# Mutating a minibinder against Acb1

The target is the viral anti-CBASS protein Acb1.

Target sequence: MAGKGFACLTLDIEQAKEIHKIFKIAGIECLTPTKFHVTVMQDESNPDIDILVNDATYTATITGVERLGKPGGEWEAIVLLLKSPEIENRHKELKNAGFNHKFPDYTCHMSIVYKPKDTDLDLIELVFKLGVLPEELTFGNEYMETST

Starting binder sequence: MSSEELRRKLRKLRAEIRITERFIPAAKTEMVEDPASIEKEARKLPRFHRILAALIREYRRVKAELNQ

Every structure and binding outcome here comes from computation, not from experimental measurement.

## 1. T20D/R22K/K40Y/F48V

Problem: How would you characterise the impact of T20D/R22K/K40Y/F48V on the bound state?

Solution: It is predicted to be destabilised, and no reliable pose emerges. In the starting binder, T20 and R22 lie on helix 1, K40 and F48 on helix 2. T20 grazes target L126 and L130, R22 hydrogen-bonds to target I25's backbone, K40 pairs with target E135, and F48 rests on target L130 and V132. Adding charge beside leucines or shrinking F48 could hurt, but neither is tested alone.

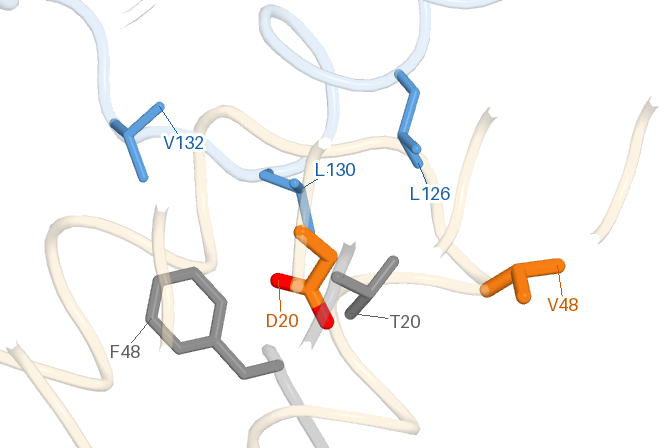
F48V and T20D near target L126, L130 and V132, overlaid on the parent's pose, with old side chains gray, new ones orange and target residues blue. Throughout, dashed lines are the polar contacts of just the one model drawn; some don't hold up in repeat predictions, and the text doesn't count them.

## 2. E16D/F23Y/K40M/R47F

Problem: Does E16D/F23Y/K40M/R47F make this a better binder?

Solution: No, it is predicted to be worse, with no dependable pose. The mutant shortens E16, which lies against target L126, and adds a hydroxyl to F23, which nestles among nonpolar target I22, I25, L130 and V132. It also removes the side chains behind K40's salt bridge and R47's hydrogen bond to target L130's backbone. Any of these might contribute.

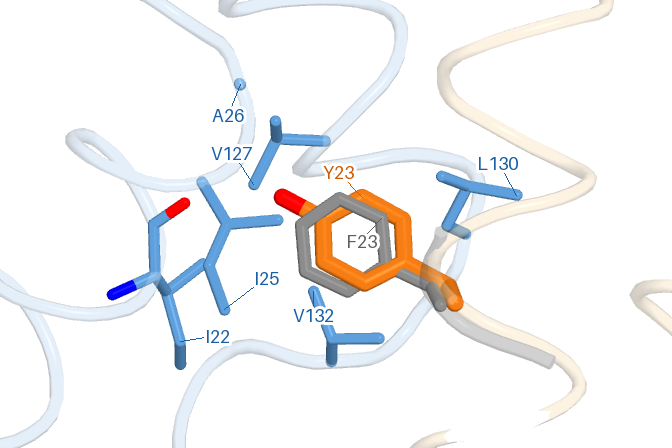
F23Y overlaid on the parent's pose, near target I22, I25, L130 and V132.

## 3. T20D/R22L

Problem: I'm tempted to drop T20D/R22L from the panel. Would that mean missing a better binder?

Solution: No, drop it; predicted binding declines and the pose is uncertain. Leucine's side chain cannot reproduce R22's hydrogen bond to target I25, while aspartate again brings charge close to target L126 and L130. The two effects cannot be separated.

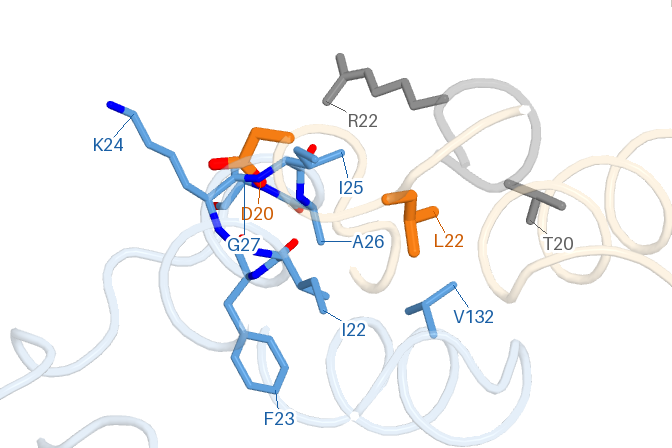
R22L and T20D overlaid on the parent's pose, near target I22, I25 and A26.

## 4. S3K/E16M/R47A

Problem: Does the S3K/E16M/R47A mutant show enhanced affinity over the parent sequence?

Solution: Yes, predicted affinity is greatly enhanced, and this becomes the parent sequence. M16 lies against target L126 as E16 did, but its flexible, nonpolar chain plausibly suits a leucine better. A47 gives up the arginine's contacts with target L130, and position 3 has no lasting contact either way. Binder F23 also gains target A26, and binder A26 meets target I25. E16M is the likeliest contributor, though it is not isolated.

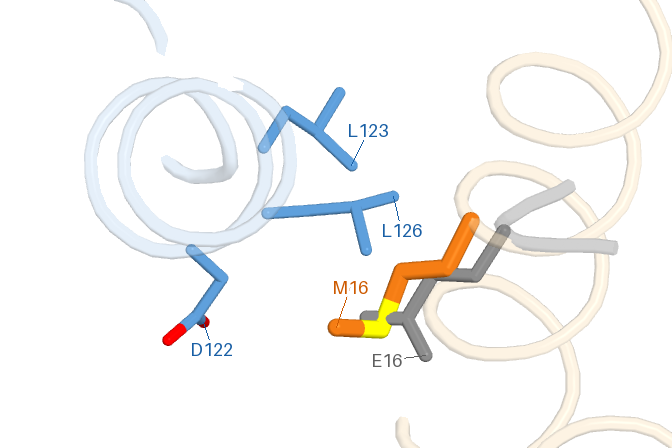
E16M beside target D122, L123 and L126.

## 5. A15V/M16L/L55A

Problem: Is this binder improved by A15V/M16L/L55A?

Solution: It appears not; predicted binding worsens sharply, leaving no trustworthy pose. In the parent, A15 and M16 on helix 1 sit against target L123 and L126 respectively, while L55 on helix 2 skims L126. Branched side chains at 15 and 16 may fit poorly, or trimming L55 may loosen the binder's own packing.

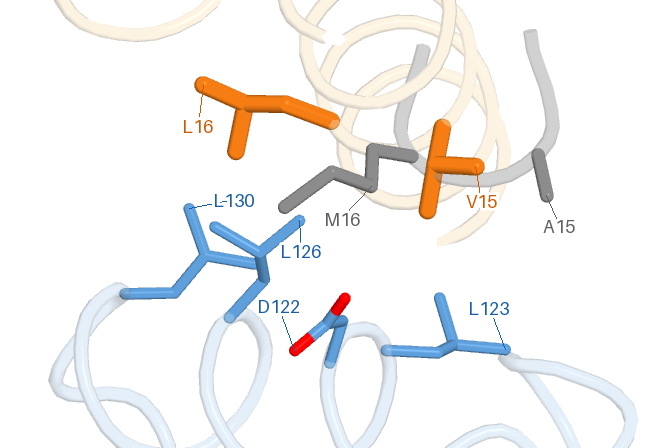
M16L and A15V near target D122, L123, L126 and L130.

## 6. I19L/T20L

Problem: How would you characterise the impact of I19L/T20L on the bound state?

Solution: It is strongly destabilised in the prediction. L19 keeps the isoleucine's partners, target A26, L123 and L126, and L20 settles on target L130. Binder R11 gains a salt bridge to target D118, and A15 reaches target T119. However, binder I51 loses target L130 and binder A26 loses target I25. The bulkier L20 may displace existing packing, although the contacts do not readily explain so large a decline.

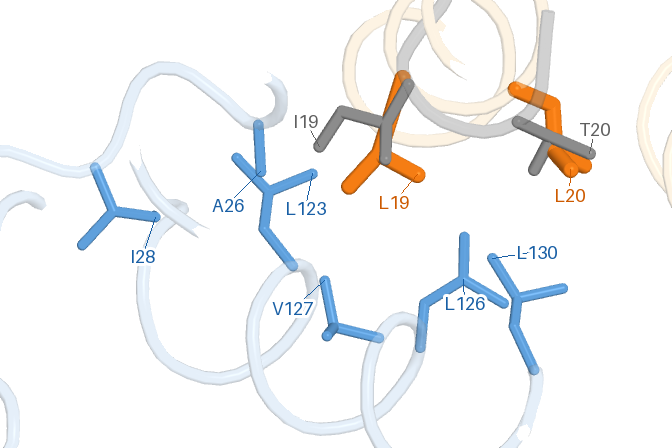
I19L and T20L near target A26, L123, L126 and L130.

## 7. K44A

Problem: Does K44A make this a better binder?

Solution: No, it is predicted to be much worse, and no reliable pose is found. K44, on helix 2, hydrogen-bonds to the backbone of target loop residue G131 in the starting design, but only brushes it in the current parent. Such a faint contact does not account for the size of the loss.

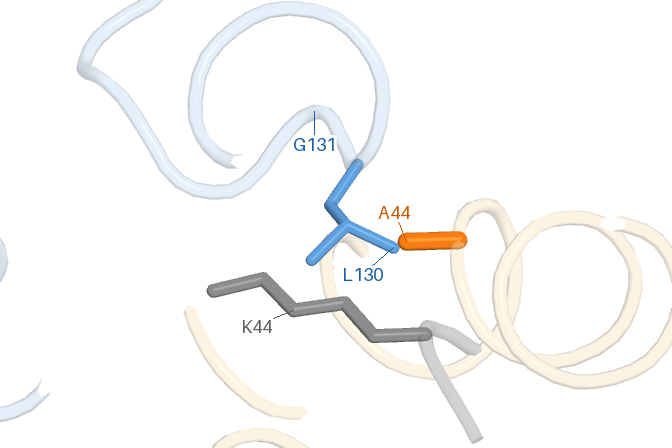
K44A near target L130 and G131.

## 8. I19V/Q68A

Problem: I'm tempted to drop I19V/Q68A from the panel. Would that mean missing a better binder?

Solution: Yes, keep it; it is predicted to bind better and becomes the parent sequence. V19 is one carbon smaller yet still meets target A26, L123 and L126. Binder R8 gains a salt bridge to target D118, while binder A26 loses target I25. Terminal position 68 makes no stable contact before or after, so a better fit at 19 is the more plausible explanation.

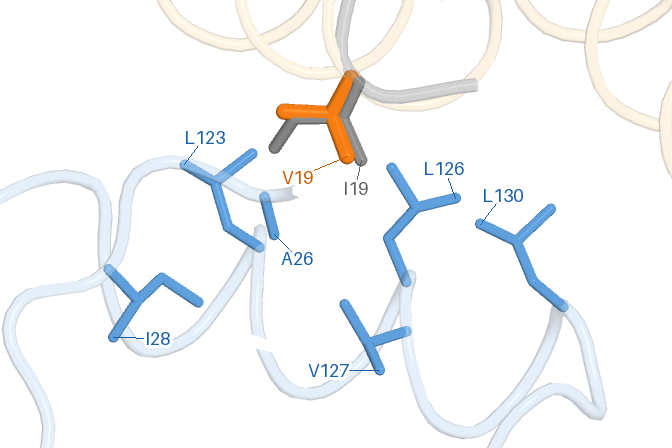
I19V near target A26, L123, L126 and L130.

## 9. T29R/I38Y

Problem: Does the T29R/I38Y mutant show enhanced affinity over the parent sequence?

Solution: No, predicted affinity is diminished. Neither position 29 on helix 1 nor position 38 on helix 2 touches the target consistently, before or after. Binder R8's salt bridge to target D118 disappears, but local contacts offer no explanation.

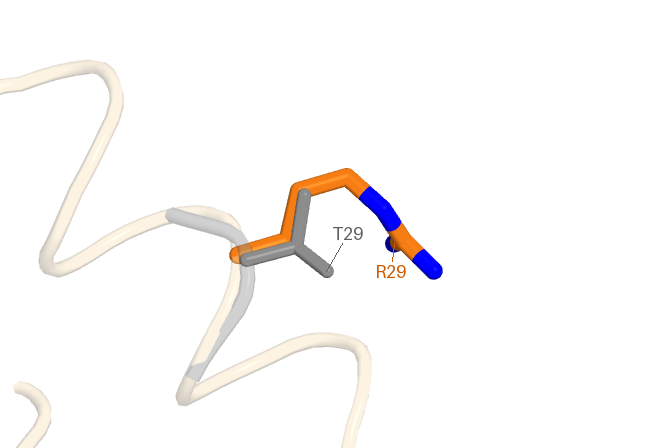
T29R, with no target residue close enough to be drawn.

## 10. F23G

Problem: Is this binder improved by F23G?

Solution: It appears not; modelled binding falls steeply, with no credible pose. The parent's F23 ring, on helix 1, touches target I22, I25, V127, L130 and V132. Glycine removes all that side-chain packing and also favors helices poorly. This single mutation suggests that F23 is a central anchor.

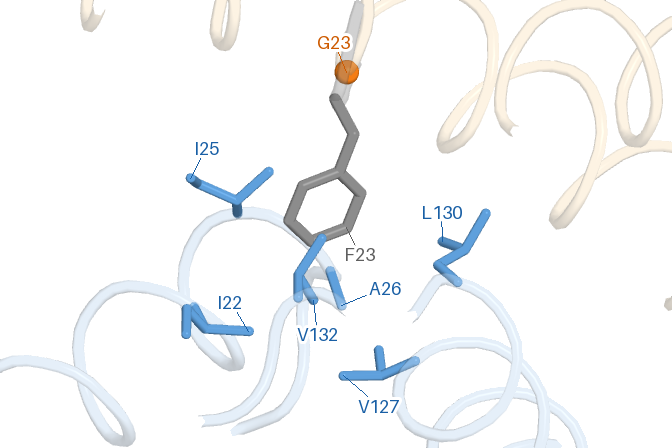
F23G overlaid on the parent's pose, near target I22, I25, V127, L130 and V132.

## 11. M16L/V19M/F23S/F48I

Problem: How would you characterise the impact of M16L/V19M/F23S/F48I on the bound state?

Solution: It is predicted to be greatly destabilised, and the binder docks differently. Position 16 moves from target L123 and L126 to G131 and V132. M19 now meets target L130, which S23 only grazes, and I48 shifts to target L126. Replacing several nonpolar anchors at once probably destroys the shape match behind the parent's pose.

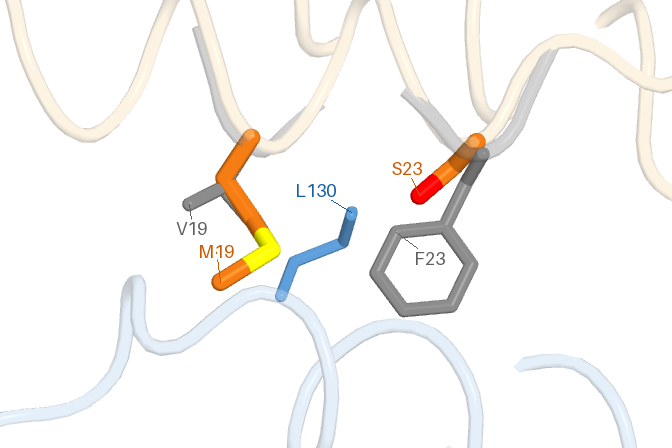
F23S and V19M near target L130, with the old binder overlaid on the new pose.

## 12. F48M

Problem: Does F48M make this a better binder?

Solution: No, the prediction is a worse one. F48 presses against target L130 and V132, whereas M48 only skims them. Methionine is nonpolar too, but apparently cannot cover this surface as a broad, rigid ring does.

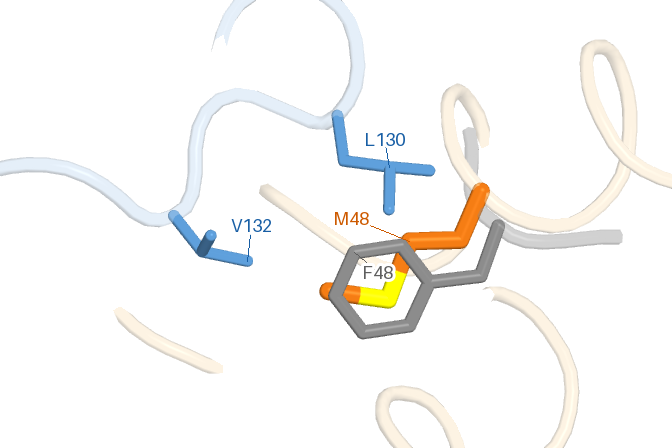
F48M beside target L130 and V132.

## 13. M16I/R22K/E30G

Problem: I'm tempted to drop M16I/R22K/E30G from the panel. Would that mean missing a better binder?

Solution: No, drop it; predicted binding declines markedly and the pose is unresolved. Isoleucine may not match M16's reach to target L123 and L126. Lysine keeps R22's charge but lacks its guanidinium group for bonding to target I25. E30 hardly touches target K21, though glycine there could weaken helix 1. No single cause is established.

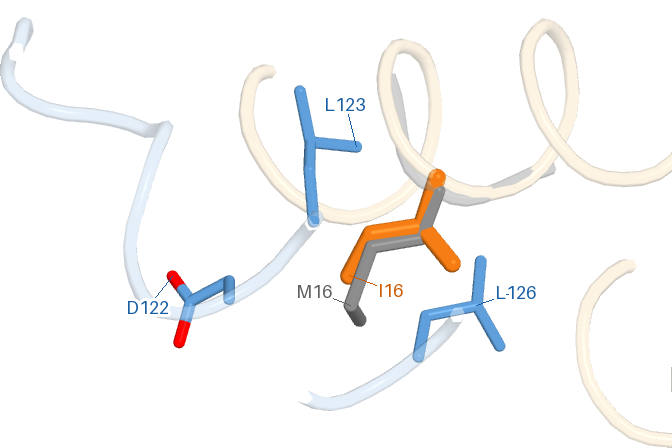
M16I near target D122, L123 and L126.

## 14. S2T/E21R/E41H/K44A

Problem: Does the S2T/E21R/E41H/K44A mutant show enhanced affinity over the parent sequence?

Solution: No, computed affinity is diminished. None of these binder positions holds a lasting target contact before or after, although binder R8's salt bridge to target D118 is lost. Both mutants containing K44A fare worse, for reasons the contacts leave unclear.

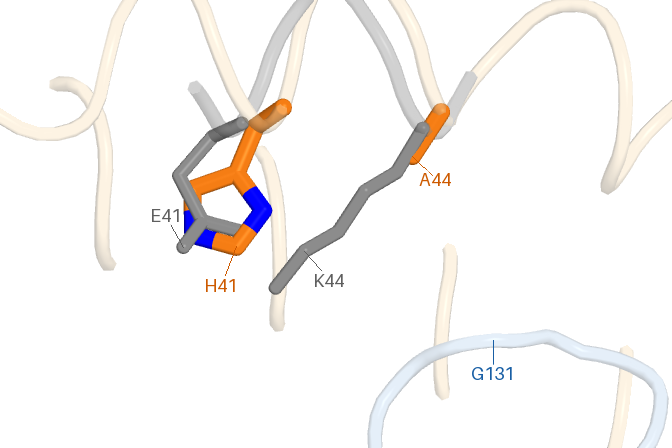
K44A and E41H near target G131.

## 15. F48L

Problem: Is this binder improved by F48L?

Solution: It appears not; predicted binding worsens. L48 keeps target L130 but loses V132. Binder K44 picks up that valine, T20 meets target L130, and K40 pairs with target E18, while R8 loses target D118. The new contacts seem not to compensate for the missing ring, in keeping with F48M.

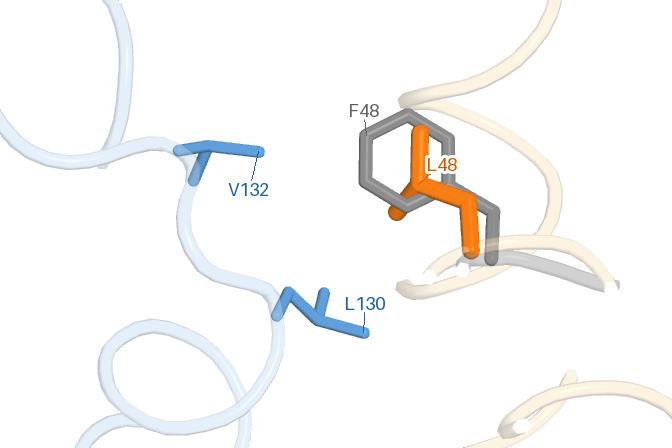
F48L beside target L130 and V132.

## 16. A26L

Problem: How would you characterise the impact of A26L on the bound state?

Solution: It is predicted to be stabilised, and the mutant becomes the parent sequence. Binder A26, on helix 1, scarcely reaches target I25, whereas leucine rests against it. Binder K12 also gains target D118, while V19 loses target L123. The larger side chain probably helps by covering more of the nonpolar isoleucine.

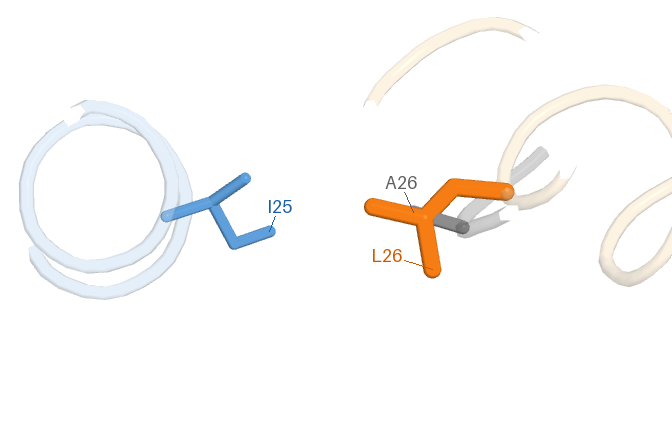
Binder A26L beside target I25.

## 17. K9E/T29R/A47R/L55I

Problem: Does K9E/T29R/A47R/L55I make this a better binder?

Solution: Yes, it is predicted to, and all these mutations are kept. The restored R47 lies against target L130, plausibly using the nonpolar stretch of its side chain, though without its original hydrogen bond. Positions 9 and 29 make no stable contact, and I55 grazes target L126 as leucine did. Binder R8 and K12 both lose target D118, so those contacts seem dispensable. A47R is the most visible gain but is not tested alone.

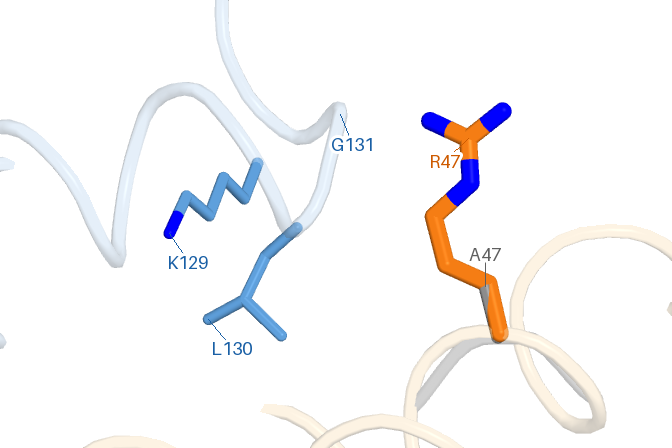
A47R near target K129, L130 and G131.

## What this target wants from a binder

The best design is mutant 17, which has a confidently modelled interface and is predicted to bind far better than the start. It carries S3K/K9E/E16M/I19V/A26L/T29R/L55I/Q68A.

Final binder sequence: MSKEELRRELRKLRAMIRVTERFIPLAKREMVEDPASIEKEARKLPRFHRILAAIIREYRRVKAELNA

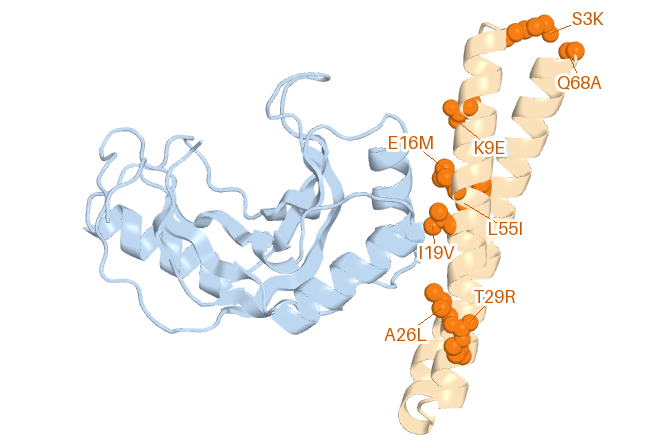
The final complex, with the target pale blue, the binder pale orange and side chains that differ from the start as orange spheres.

The predictions favor close nonpolar coverage of the target's helical I22, I25, A26, L126 and L130 and its loop residue V132. Single mutations give the clearest support, pointing to phenylalanine at binder positions 23 and 48 and leucine at 26. Combined mutations suggest flexible methionine at 16, against target L126, and compact valine at 19, against target A26 and L126.

Around this core, the favored binder keeps K12 paired with target D122 and R22 bonded to target I25's backbone. Its R47 and I51 add cover over target L130.

The predictions argue against replacing either phenylalanine, even with methionine or leucine at 48, and against K44A, despite that lysine's faint contact. With less certainty, since these come only in combinations, they disfavor branched side chains at 16, aspartate or leucine at 20, and replacing R22.